# Fitting an antibody Fv to ribosomal protein uS8

This site on small ribosomal subunit protein uS8 poses a problem of mixed chemistry. Its strands and loops place methionine, valine, leucine and tyrosine beside lysine, arginine and glutamate, and a pair of glycines offers only backbone. A binder has to cover the nonpolar patches without burying charges or peptide groups that lack a partner.

Target sequence: MSMQDPIADMLTRIRNGQAANKVAINMPSSKLKVAIANVLAAEGYIESVKVLEGAKPELEITLKYFQGKPVVESIQRVSRPGLRIYKRKDELPKVMGGLGVAVISTSKGVMTDRAARQAGLGGEIICYVA

Starting Fv: VH: QVQLVQSGAEVKKPGASVKVSCKAFGYTFTKYLIHWVRQAPGQGLEWVGWINPKNGNTRYAQKFQGRVTMTRDTSISTAYMELSRLRSDDTAVYYCARVYPSLGFPFASWGQGTMVTVSS VL: DIQMTQSPSSVSASVGDRVTIACQASQYINEFLNWYQQRPGKAPQLLIYAASTLLSGVPSRFSGSGSGTDFTLTINSLQPEDFATYYCQQSFDDVYTFGGGTKLEIK

Binder residues carry H: for the heavy chain or L: for the light chain, and target residues have no prefix. Numbering is sequential along each chain and follows no antibody scheme. All structures and binding outcomes here are predicted by a model, not measured. Each design is built on and compared with the current lead, which is initially the starting Fv.

## The heavy-chain face

Design 1 makes the substitution H:Y32E in CDR-H1, where the tyrosine lies against Glu73 and hydrogen bonds to it. The modelled interface deteriorates sharply, and the Fv can no longer be placed reliably. The likely reason is that glutamate removes both the ring and the hydrogen bond donor while bringing a negative charge up to another carboxylate.

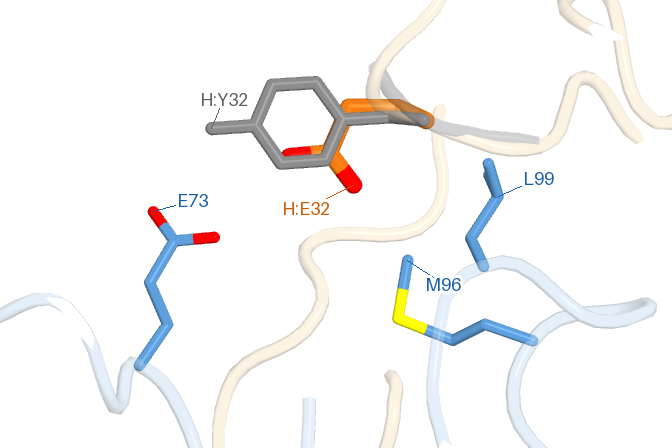
H:Y32E laid onto the earlier design's pose, with the old side chain gray, the new one orange, and target residues Glu73, Met96 and Leu99 blue. These views use one predicted model apiece and draw its polar contacts as dashes; only those that persist from model to model count as bonds in the text.

Design 2 carries H:F107L, at a CDR-H3 position with no lasting target contact. The modelled interface is essentially unchanged, so the current lead stays. Leucine does not engage the target either, and presumably fills the same structural role well enough.

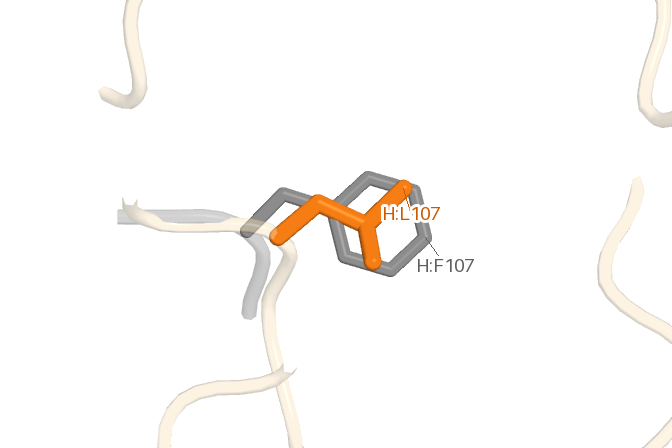
H:F107L, with no target residue close enough to be drawn.

In design 3, H:W50L replaces the CDR-H2 tryptophan that rests on Gly97. The result is a severe deterioration of the modelled interface, with no dependable binding geometry. Glycine leaves its backbone exposed, and a broad, flat indole probably covers that surface in a way that a short, branched leucine cannot.

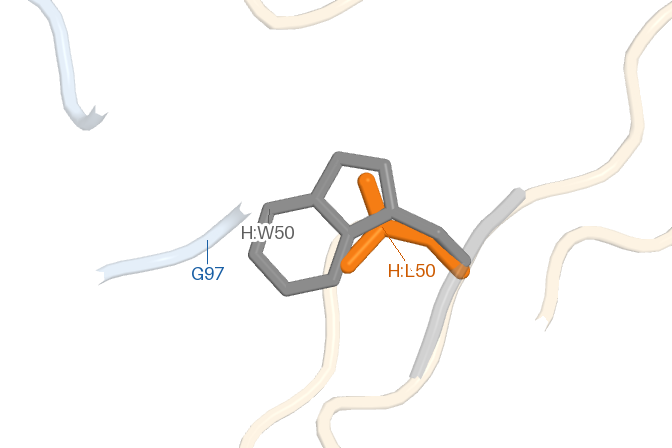
H:W50L laid onto the earlier design's pose, beside Gly97.

## Around Tyr128

Design 4 introduces L:F92L in CDR-L3. The phenylalanine contacts Val78, and its backbone hydrogen bonds to Tyr128. The modelled interface improves greatly, and this design becomes the current lead.

Leucine keeps the backbone bond but meets Ile85 instead of Val78. L:Asn30 trades its hydrogen bond to the Arg77 backbone for one to the Leu83 backbone, and also settles against that residue. L:Tyr28 leaves Ile85, while H:Val99 reaches Met96. Changes in both chains suggest that the smaller side chain lets the whole Fv seat more comfortably.

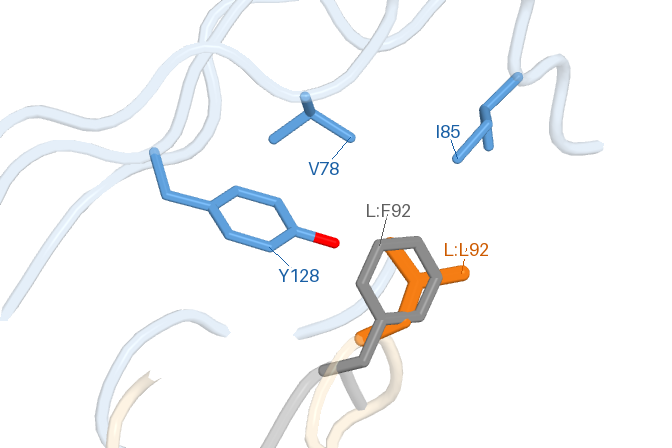
L:F92L with Val78, Ile85 and Tyr128.

Design 5, H:F105Y, adds a hydroxyl to the CDR-H3 ring nestled among Val95, Met96 and Tyr128. Here the modelled interface deteriorates markedly. Tyrosine keeps those neighbours, but L:Asn30 loses Leu83 and Ile85 and returns to the Arg77 backbone. A hydroxyl is costly to bury without a partner, and making room for it may shift the Fv enough to disturb the light chain.

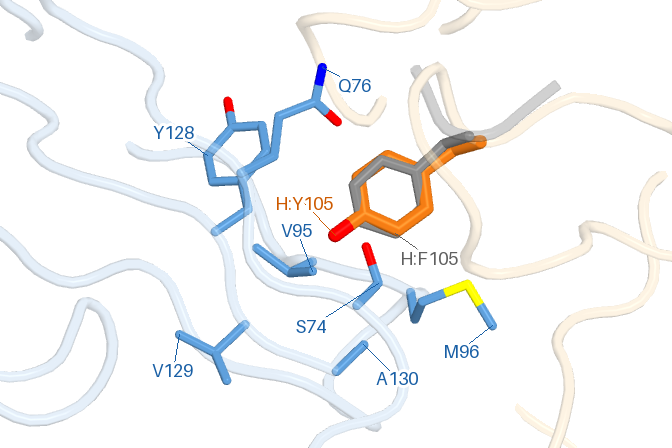
H:F105Y amid target residues including Gln76, Val95, Met96 and Tyr128.

Design 6 applies L:F32L to the CDR-L1 phenylalanine that spans Gln76, Val78 and Tyr128. The modelled interface deteriorates. Leucine only grazes those residues, and a salt bridge between L:Asp93 and Lys87 disappears. The exchange that helped at L:92 seems to leave this space underfilled.

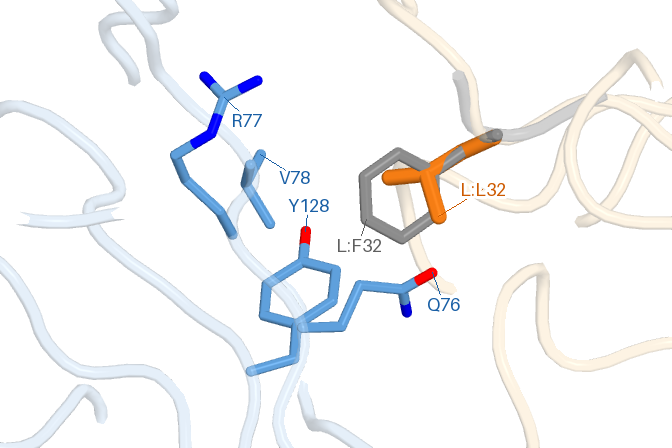
L:F32L with Gln76, Arg77, Val78 and Tyr128.

## The light-chain loops and neighbouring CDR-H3

Design 7 combines H:L103S, L:N30M and L:D94L. In the current lead, H:Leu103 touches Gln76. L:Asn30 hydrogen bonds to the backbones of Val78 and Leu83 and lies against Leu83 and Ile85, while L:Asp94 meets Pro93 and bonds to the Lys94 backbone. The modelled interface deteriorates drastically, leaving no trustworthy pose.

Methionine and leucine cannot reproduce the side-chain hydrogen bonds of the residues they replace, which is a plausible cause. With three simultaneous substitutions, however, the loss cannot be assigned to any one.

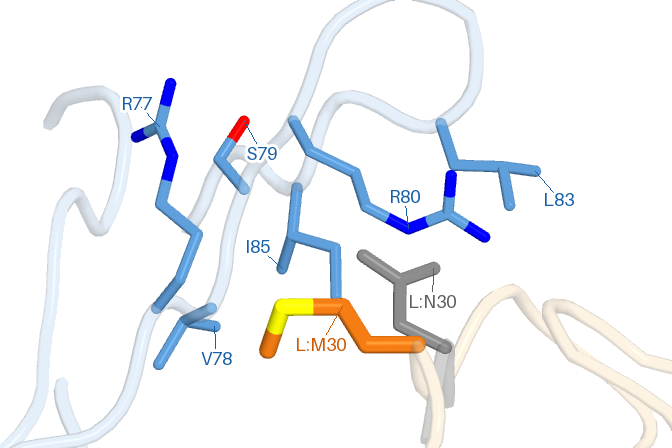
L:N30M laid onto the earlier design's pose, near target residues including Val78, Arg80, Leu83 and Ile85.

Design 8 makes L:T53N in CDR-L2, where threonine has no persistent contact with the target. The modelled interface improves, and the substitution joins L:F92L in the current lead. Asparagine forms no regular contact either. Meanwhile H:Pro101 loses Glu73, H:Leu103 loses Gln76, and the H:Gly104 backbone gives up its hydrogen bond to Gln76. These contacts do not explain the gain.

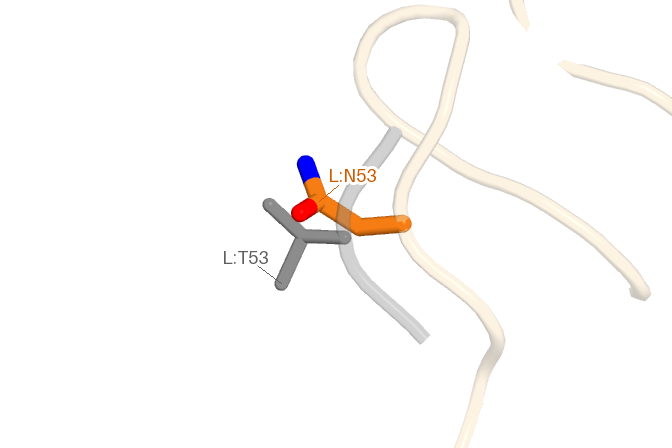
L:T53N, with no target residue within drawing range.

In design 9, L:D94S shortens and neutralizes the aspartate lying along Pro93 and Lys94. A steep deterioration of the modelled interface follows, and the placement of the Fv becomes uncertain. Since serine is still polar, polarity alone appears insufficient. The carboxylate's reach, or its charge beside a lysine, may be what counts.

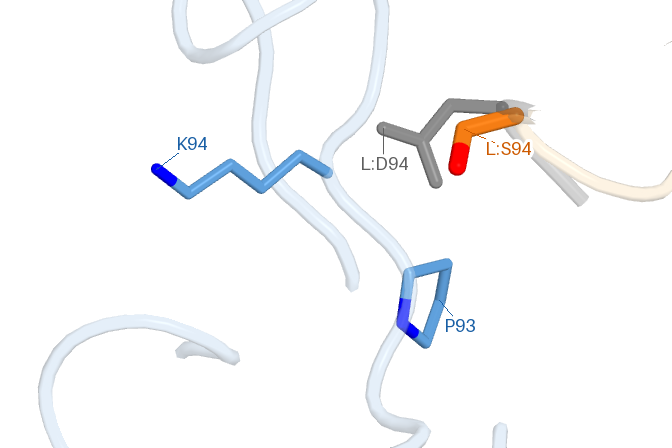
L:D94S beside Pro93 and Lys94.

Design 10, L:F32R, puts a cation in place of the ring that contacts Gln76, Val78 and Tyr128. The modelled interface deteriorates heavily, and no reliable pose emerges. Together with the milder loss for leucine, this suggests that the position needs broad nonpolar coverage, which a flexible, charged side chain supplies poorly.

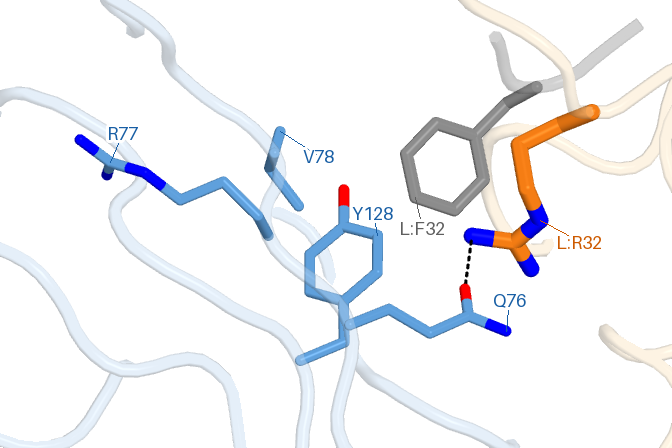
L:F32R with Gln76, Arg77, Val78 and Tyr128.

Design 11 carries L:N30F. The asparagine sits against Leu83 and Ile85 and bonds to the Val78 and Leu83 backbones. The modelled interface deteriorates severely, without a well-defined docking arrangement. Although the neighbouring side chains are greasy, their backbone groups probably need a compact polar partner, and phenylalanine adds bulk with no way to bond to them.

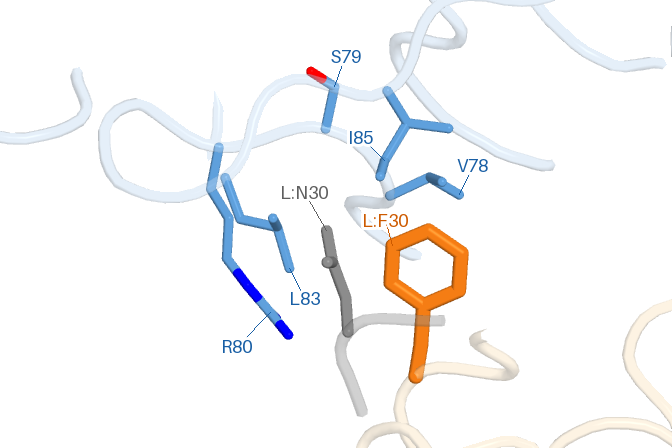
L:N30F with Val78, Ser79, Arg80, Leu83 and Ile85.

Design 12 makes H:G104Y at a CDR-H3 glycine that only brushes Gln76. With this substitution the modelled interface deteriorates. Tyrosine lies against Gln76 and hydrogen bonds to it, H:Leu103 reaches Ser74 and Ile75, and H:Lys31 forms a salt bridge with Glu73. However, H:Tyr32 loses its hold on both Glu73 and Met96. The new contacts apparently do not repay that loss, and the loop may also miss the flexibility of glycine.

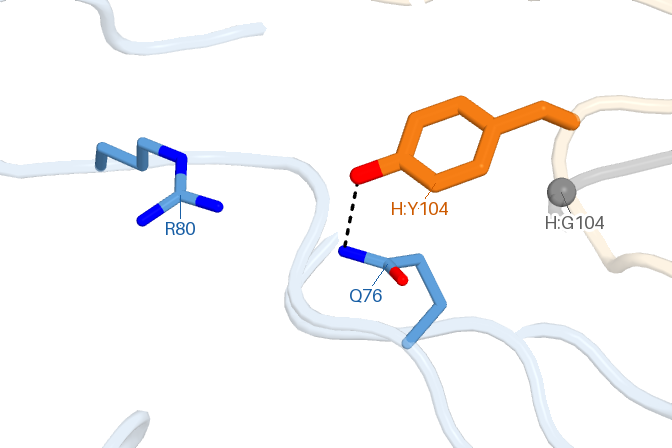
H:G104Y with Gln76 and Arg80.

## The loop from Lys94 to Leu99

Design 13 brings together H:L33A, H:N57D and L:V95I. H:Leu33 contacts Met96 and Gly97, whereas H:Asn57 and L:Val95 have no consistent target partner. The modelled interface improves, and all three substitutions enter the current lead.

H:Ala33 keeps Met96, H:Asp57 skims Lys94 and Gly97, and L:Ile95 remains unengaged. Nearby, H:Trp50 gains contact with Lys94, H:Asn52 closes against Gly97, and H:Pro101 meets Ala130. A smaller residue at H:33 might let the target loop approach, and the new aspartate might attract Lys94, but neither effect is isolated here.

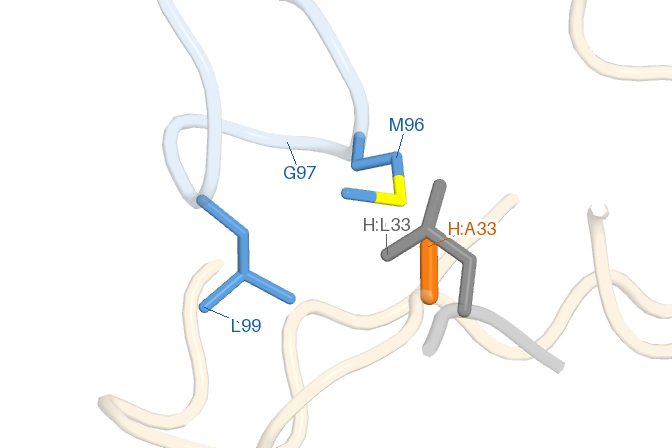
H:L33A with Met96, Gly97 and Leu99.

Design 14, H:N52D, alters the CDR-H2 asparagine that hydrogen bonds to the Gly97 backbone and fits against Gly97 and Leu99. The modelled interface deteriorates sharply, and the prediction no longer settles on a pose. Aspartate has nearly the same shape but is charged and lacks the amide donor. If the partner is the glycine carbonyl, a hydrogen bond would give way to repulsion.

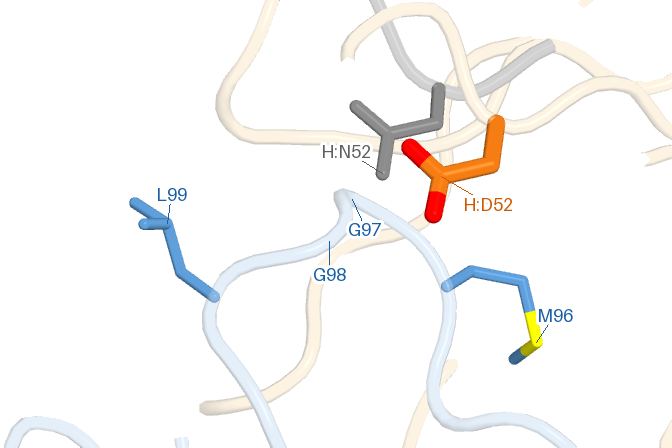
H:N52D with Met96, Gly97, Gly98 and Leu99.

In design 15, H:A33V enlarges the alanine touching Met96. The modelled interface holds about level, and the current lead keeps alanine. Valine also meets Met96, although H:Tyr32 loses its contact with that residue. There seems to be room for either small nonpolar side chain.

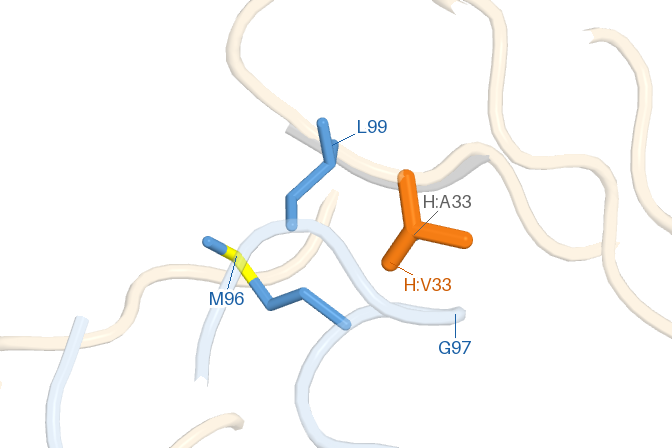
H:A33V with Met96, Gly97 and Leu99.

Design 16 makes H:N52L, placing a nonpolar side chain where asparagine bonds to the Gly97 backbone and touches Leu99. The deterioration of the modelled interface is large, and no credible pose remains. Leucine and aspartate both approximate asparagine in size, yet neither side chain can donate a hydrogen bond, which points to the amide as the important feature.

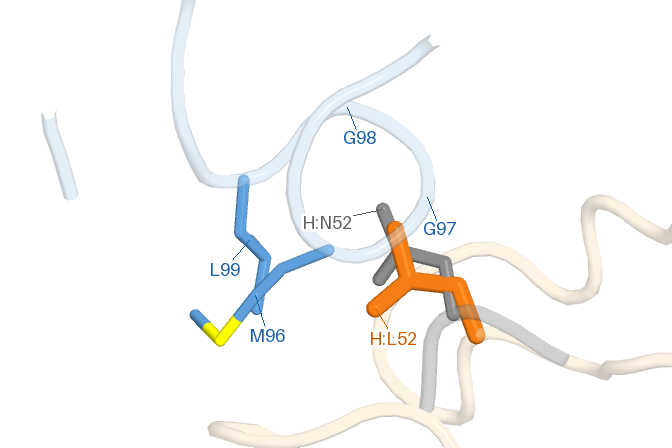
H:N52L with Met96, Gly97, Gly98 and Leu99.

## The interface as a whole

The best overall is design 13, which carries H:L33A, H:N57D, L:T53N, L:F92L and L:V95I. Its modelled interface is greatly improved over the start and is predicted with confidence.

Its sequence: VH: QVQLVQSGAEVKKPGASVKVSCKAFGYTFTKYAIHWVRQAPGQGLEWVGWINPKNGDTRYAQKFQGRVTMTRDTSISTAYMELSRLRSDDTAVYYCARVYPSLGFPFASWGQGTMVTVSS VL: DIQMTQSPSSVSASVGDRVTIACQASQYINEFLNWYQQRPGKAPQLLIYAASNLLSGVPSRFSGSGSGTDFTLTINSLQPEDFATYYCQQSLDDIYTFGGGTKLEIK

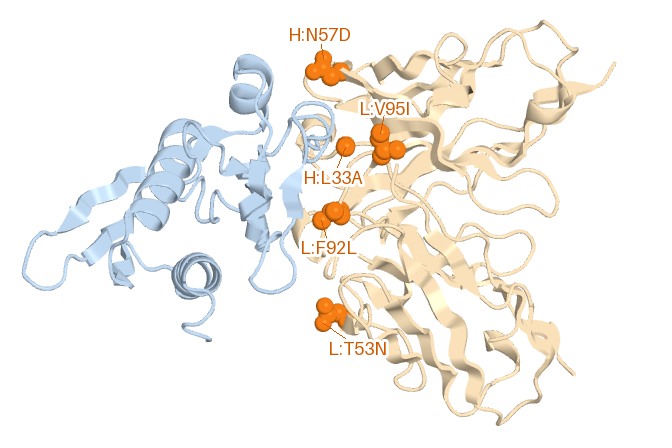
The whole final complex, with the target pale blue, the binder pale orange, and side chains that differ from the start as orange spheres.

Against this target, the predictions favor a particular set of aromatic contacts: H:Tyr32 bonded to Glu73, H:Trp50 over Gly97, H:Phe105 among Val95, Met96 and Tyr128, and L:Phe32 against Val78 and Tyr128. They also favor compact polar side chains where the target offers backbone, namely H:Asn52 at Gly97, L:Asn30 at Val78 and Leu83, and L:Asp94 at Lys94.

Size has to suit each position. Leucine is preferred to phenylalanine at L:92, alanine and valine serve about equally at H:33, and glycine fares better than tyrosine at H:104. Asparagine is favored at L:53 without an evident contact to explain it.

The predictions argue against an acid facing Glu73, a hydroxyl on H:Phe105, and removal of the rings at H:50 or L:32. They also disfavor exchanging the backbone-binding side chains for hydrophobic ones, and even polar substitutes such as aspartate at H:52 or serine at L:94 fare badly.